# Nanobody design against a Bifidobacteriaceae ATP-binding protein

Target, an ATP-binding protein from Bifidobacteriaceae (possibly one domain of it): MKVTIGVKHVKDTISFESDQSEQDIQNIIESAIKDEKAINLTDKNNRKIFIMADSFAYAIIGDTPTHTVGFNAF

Starting nanobody, numbered sequentially like the target: QVQLVESGGGSVQAGGSLRLSCAASGYTFSIKTMGWFRQAPGKEREGVAALIVSTGFTYYADSVKGRFTVSLDNAKNTVYLQMNSLKPEDTALYYCAATKEYVLKGFREEFWDYWGQGTQVTVSA

All structures and binding effects here are computational predictions, not laboratory measurements.

## 1. Lys32 to Arg

With Lys32 in CDR1 swapped to Arg, the mutant's affinity was estimated to be lower than that of the starting design, the first incumbent. Both side chains formed a salt bridge with Glu22 on the target's helix, but the pose shifted and binder Leu104 lost its packing on target Phe56. The bulkier guanidinium group may have reached the same partner only by displacing the nanobody.

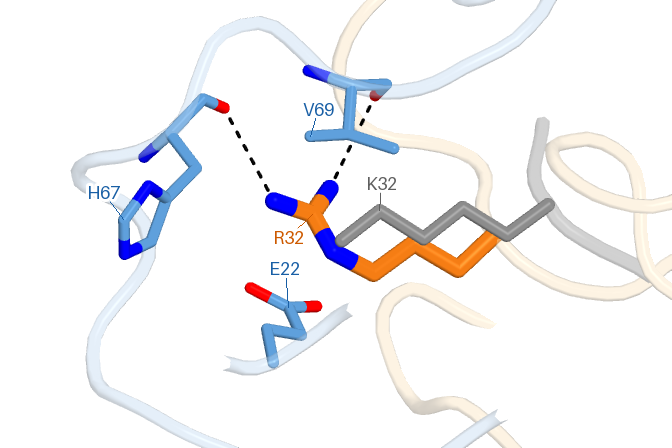
Binder Lys32 to Arg near target Glu22, with the old side chain gray, the new one orange and target residues blue. Each close-up shows one of several predicted models, with close polar atoms joined by dashes; the text goes by what most predictions agree on, which may be fewer bonds.

## 2. Phe57 to Met

Swapping Phe57 in CDR2 to Met was classed by the prediction as strongly affinity-reducing. The phenyl ring had rested against Glu30 and Ile33 of the target helix, whereas the mutant could not be placed on the target with confidence. A flexible Met probably made a poor substitute for a broad, rigid ring, though there were no reliable new contacts to confirm this.

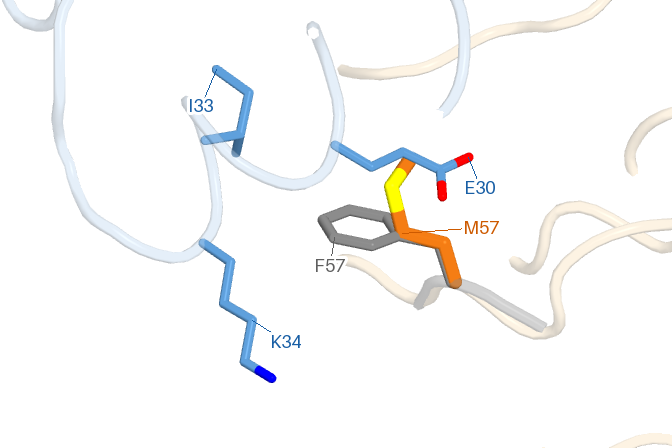
Binder Phe57 to Met, overlaid on the incumbent's pose, with target Glu30, Ile33 and Lys34.

## 3. Tyr102 to Arg

For Tyr102 to Arg in CDR3, the computed consequence was a large loss of binding. Tyr had packed on target Gln26, Glu30 and Ile61 and hydrogen-bonded to Glu30. Arg kept the backbone hydrogen bonding with Ile61 and bonded to Gln26, but left Glu30 and formed a salt bridge with target Glu22.

Binder Lys32 lost its own bridge to Glu22, suggesting that the cations competed. Binder Leu104 also moved from target Glu30 and Phe56 to Ala59 and Ile61.

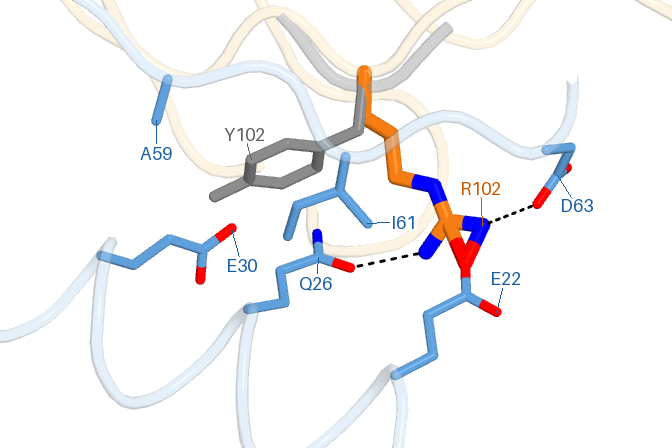
Binder Tyr102 to Arg among target Glu22, Gln26, Glu30 and Ile61.

## 4. Glu101 to Arg

The CDR3 swap Glu101 to Arg improved predicted binding, and this mutant became the incumbent. Glu had only grazed target Ile60 and Thr64, while Arg packed against Ile60 on the target's strand. Its long aliphatic stem plausibly covered that hydrophobic residue better, and removing a negative charge near target Asp63 may also have helped.

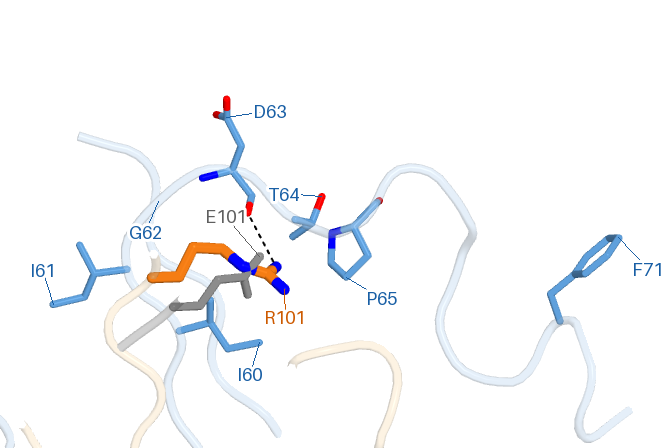
Binder Glu101 to Arg beside target Ile60, Asp63 and Thr64.

## 5. Arg108 to Ser

Swapping Arg108 in CDR3 to Ser was expected to leave binding about the same, so the incumbent stayed. Arg had merely brushed target Tyr58, and Ser made no lasting contact. The long side chain apparently contributed little in this design.

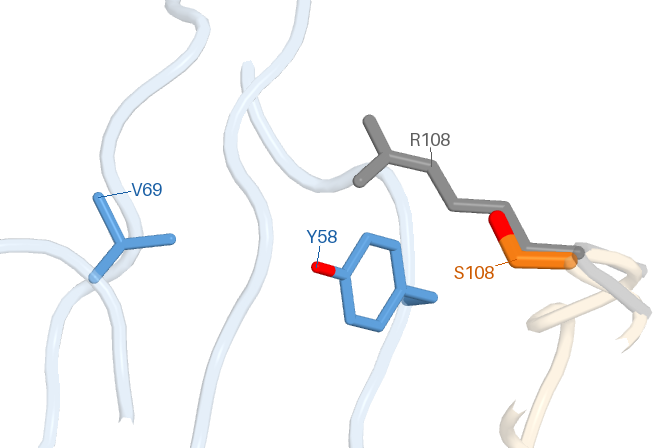
Binder Arg108 to Ser near target Tyr58.

## 6. Lys100 to Arg and Leu104 to Ile

On this prediction, the CDR3 swaps Lys100 to Arg and Leu104 to Ile together made binding stronger, and both joined Arg101 in the new incumbent. Lys100 had lacked a stable partner, but Arg reached Pro65 in the loop after the target's strand.

Binder residue 104 kept its backbone hydrogen bonding with target Ala59, while its side chain moved from target Phe56 to Ile29 on the helix. A β-branched Ile could suit this strand-like pairing, but neither swap was tested alone, so the credit belonged to the pair.

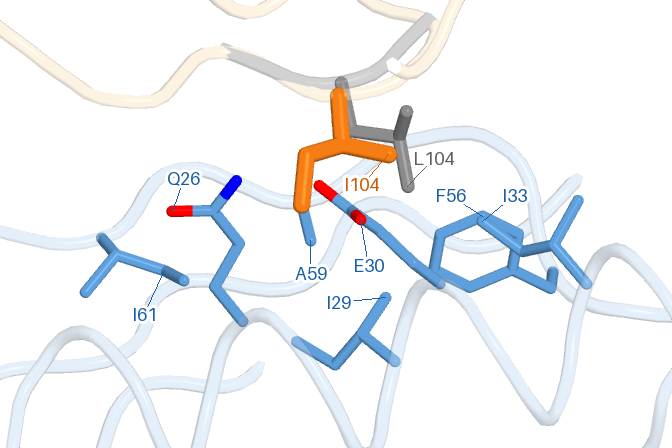
Binder Leu104 to Ile with target Ile29, Phe56 and Ala59.

## 7. Phe57 to Val and Ile104 to Leu

With Phe57 swapped to Val and Ile104 returned to Leu, affinity was estimated to be far below the incumbent's. Phe had covered target Glu30, Ile33 and Lys34, whereas Val reached only Glu30. Leu104 touched more of the helix and strand than Ile had, and binder Tyr59 gained a hydrogen bond to target Glu30. However, binder Ser54 lost its bond to target Gln26, and binder Thr55 let go of Glu30.

Since Leu104 had been tolerated earlier and Met57 had not, losing the ring was the likelier cause, though the swaps were not separated.

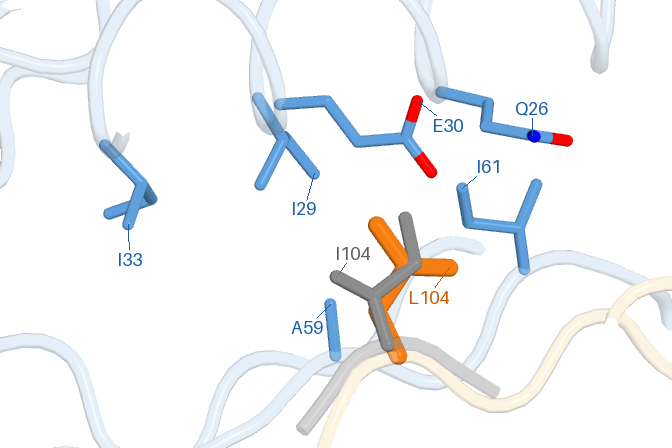
Binder Ile104 to Leu among target Gln26, Ile29, Glu30, Ala59 and Ile61.

## 8. Arg108 to Trp

Arg108 to Trp was classed as strongly affinity-reducing in the prediction. In this incumbent, Arg hydrogen-bonded to target Tyr58. Trp packed on that residue instead, and binder Lys105 lost contact with target Ile33. Because Ser had been tolerated earlier, losing Arg seemed an insufficient explanation; the bulky indole may have disturbed the CDR3 loop.

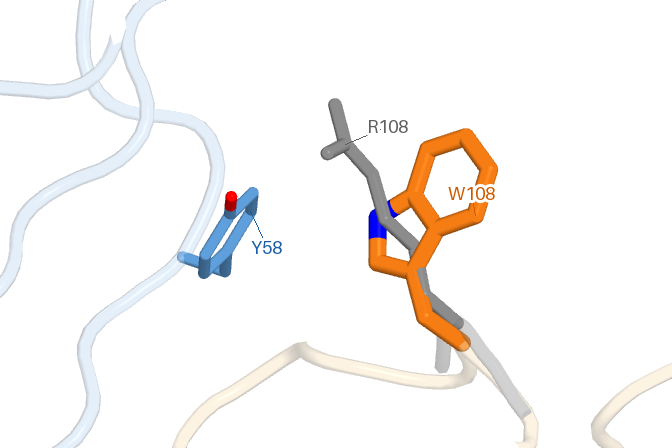
Binder Arg108 to Trp beside target Tyr58.

## 9. Thr55 to Gln and Arg100 to Met

For Thr55 to Gln in CDR2 combined with Arg100 to Met, the modelled result was a large loss of binding. Thr had both packed on and hydrogen-bonded to target Gln26 and Glu30. The longer Gln bonded to target Asn27 instead, while binder Ser54 lost its bond to Gln26 and binder Lys32 its salt bridge to target Glu22.

Met100 still lay against target Pro65, and binder Arg101 gained packing on the same loop. The lost contacts clustered on the helix, which pointed toward Gln55 without isolating it.

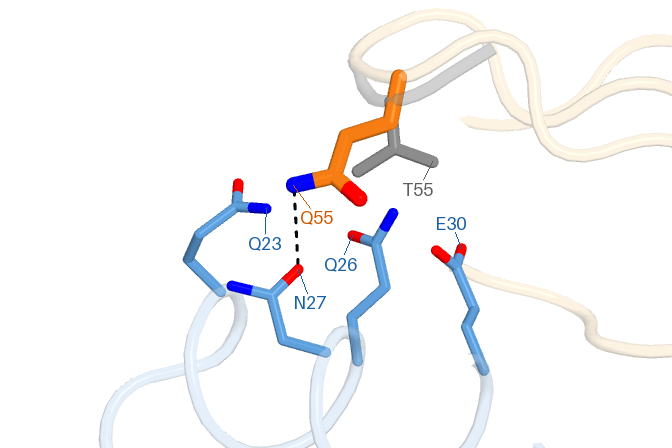
Binder Thr55 to Gln with target Gln26, Asn27 and Glu30.

## 10. Tyr102 to Ile

Swapping Tyr102 to Ile improved predicted binding and was carried forward into a new incumbent. By this stage Tyr packed on target Glu22, Gln26 and Ile61, with no hydrogen bond to Glu30. Ile kept that packing and the backbone pairing with Ile61, and binder Lys32 gained packing on Glu22.

The contacts changed too little to settle the cause. A compact, β-branched residue may have favored the extended backbone while leaving Lys32 more room.

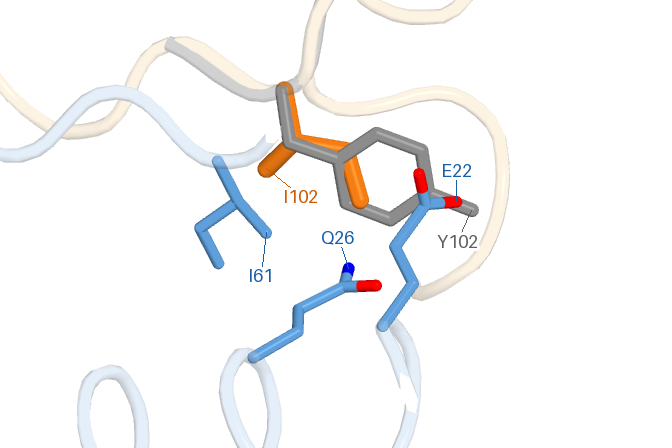
Binder Tyr102 to Ile with target Glu22, Gln26 and Ile61.

## 11. Ser54 to Asn

Introducing Ser54 to Asn in CDR2 was expected to make little difference to binding, and the incumbent kept Ser. Either side chain hydrogen-bonded to target Gln26, so a small polar residue seemed sufficient. Binder Arg108 gained packing on target Tyr58, to no evident benefit.

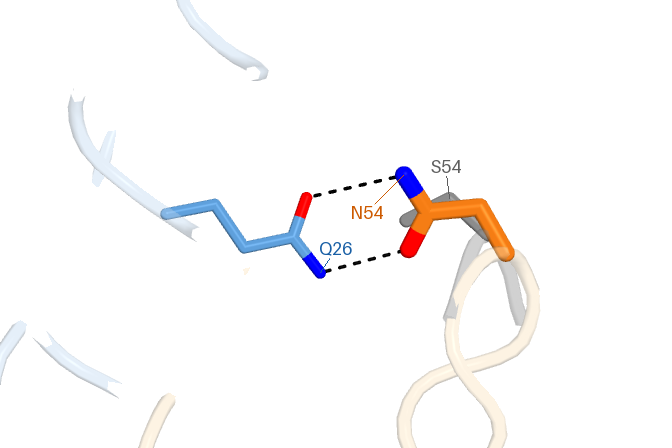
Binder Ser54 to Asn beside target Gln26.

## 12. Lys32 to Val

On this prediction, Lys32 to Val made binding weaker than the incumbent's. Lys had packed against target Glu22 and paired with its charge, while the short, neutral Val made no consistent contact. Together with the Arg mutant, this suggested that the site favored both a positive charge and the slender shape of Lys.

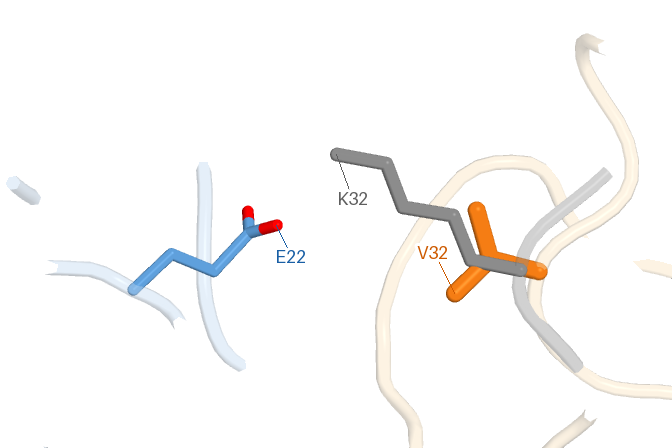
Binder Lys32 to Val near target Glu22.

## 13. Ser54 to Tyr and Ile102 to Leu

The mutant combining Ser54 to Tyr with Ile102 to Leu had an estimated affinity far below the incumbent's. Tyr54 packed on target Gln23 in place of Ser's hydrogen bond to Gln26. Leu102 kept the same partners as Ile, but binder Lys32 stopped packing on target Glu22 and binder Val103 came off target Ile60. Binder Lys105 gained contact with target Phe56.

An oversized residue at 54, the loss of β-branching at 102, or both could have been responsible.

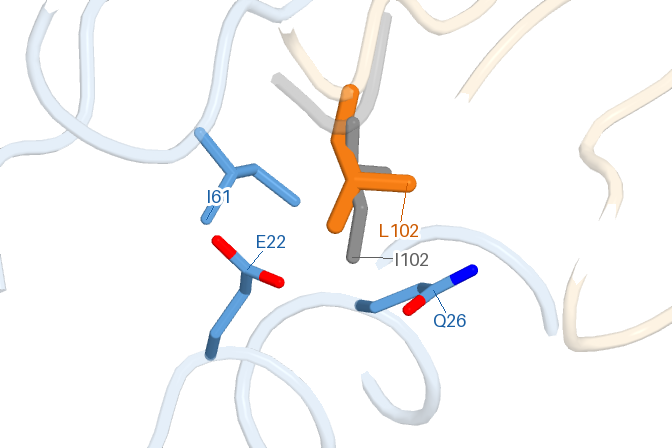
Binder Ile102 to Leu with target Glu22, Gln26 and Ile61.

## 14. Val103 to Pro

The prediction classed Val103 to Pro in CDR3 as strongly affinity-reducing. Val had packed on target Ile60, between the binder residues whose backbones paired with target Ile61 and Ala59. The Pro mutant yielded no reliable bound structure. Proline restricts the backbone and lacks an amide hydrogen, so it probably distorted this extended segment.

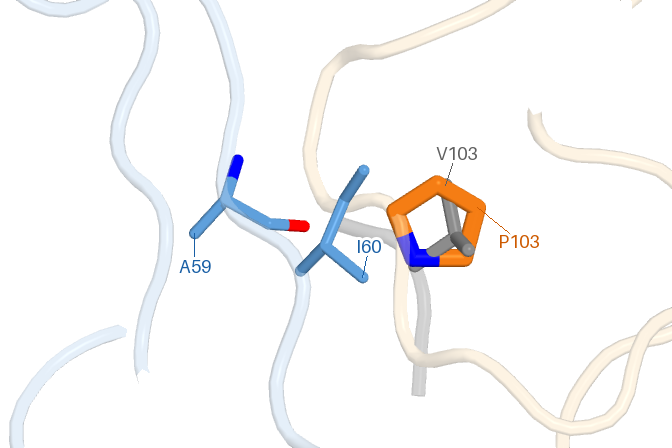
Binder Val103 to Pro, overlaid on the incumbent's pose, with target Ala59 and Ile60.

## 15. Arg100 to Ile

For Arg100 to Ile, the computed effect on binding was about nil, and the incumbent stood. Arg had packed on target Pro65 and hydrogen-bonded to the backbone of target Thr66. Ile kept only the packing, and binder Arg101 also lost its hydrogen bond to target Thr64. These polar contacts therefore seemed dispensable, which made Met100 a less likely cause of the loss in mutant 9.

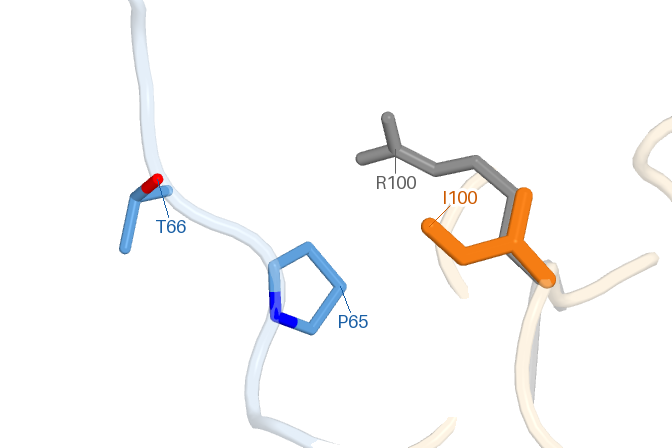
Binder Arg100 to Ile with target Pro65 and Thr66.

## 16. Ile102 to Val

Ile102 to Val did not appreciably move predicted binding, so the incumbent kept Ile. Val preserved the packing on target Glu22, Gln26 and Ile61 and the backbone pairing with Ile61. The additional carbon of Ile appeared unnecessary, consistent with a preference for the β-branching they share.

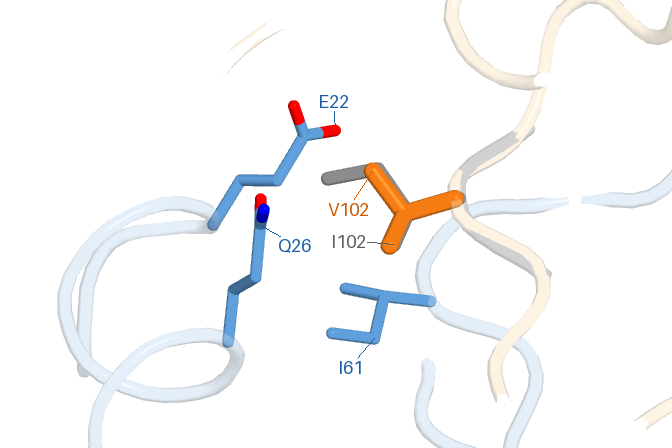
Binder Ile102 to Val with target Glu22, Gln26 and Ile61.

## The best design

Mutant 10 was the best overall, carrying Lys100 to Arg, Glu101 to Arg, Tyr102 to Ile and Leu104 to Ile, all in CDR3. It was predicted to bind far better than the starting nanobody, with a confidently modelled interface.

Final sequence: QVQLVESGGGSVQAGGSLRLSCAASGYTFSIKTMGWFRQAPGKEREGVAALIVSTGFTYYADSVKGRFTVSLDNAKNTVYLQMNSLKPEDTALYYCAATRRIVIKGFREEFWDYWGQGTQVTVSA

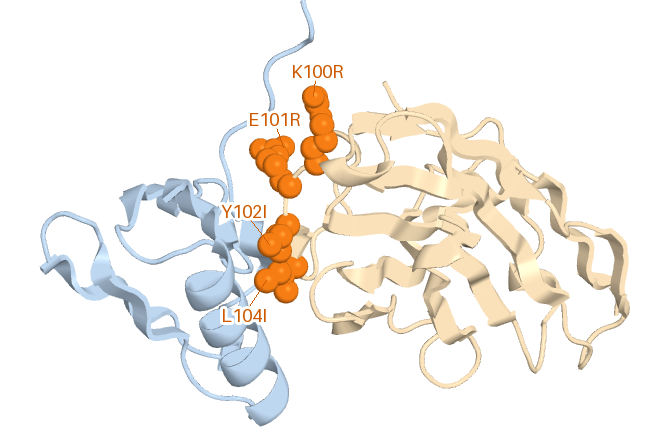
The whole final complex, with the target pale blue, the binder pale orange and side chains that differ from the start as orange spheres.

## What the predictions favored

Along the target's strand, the predictions favored an extended CDR3, with binder residues 102 and 104 pairing through their backbones with target Ile61 and Ala59. Ile or Val suited 102. Ile104, adopted only as part of a pair, packed on target Ile29. Binder Val103 and Arg101 covered target Ile60, as did the unvaried Phe111, which also met target Tyr58. Arg or Ile served at 100, against target Pro65.

On the target's helix, they favored binder Lys32 opposite Glu22, a small hydrogen-bonding Ser or Asn at 54 for Gln26, and the ring of Phe57 over Glu30, Ile33 and Lys34. Binder Thr55 spanned target Gln26 and Glu30 and looked worth keeping.

They disfavored Arg or Val at binder position 32, Met at 57, Arg at 102, Pro at 103 and Trp at 108. Tyr54, Gln55, Val57 and Leu102 remained suspect, having appeared only in paired swaps. Extra contacts alone did not ensure better predicted binding, especially when they came at the expense of the hold on target Glu22, Gln26 or Glu30.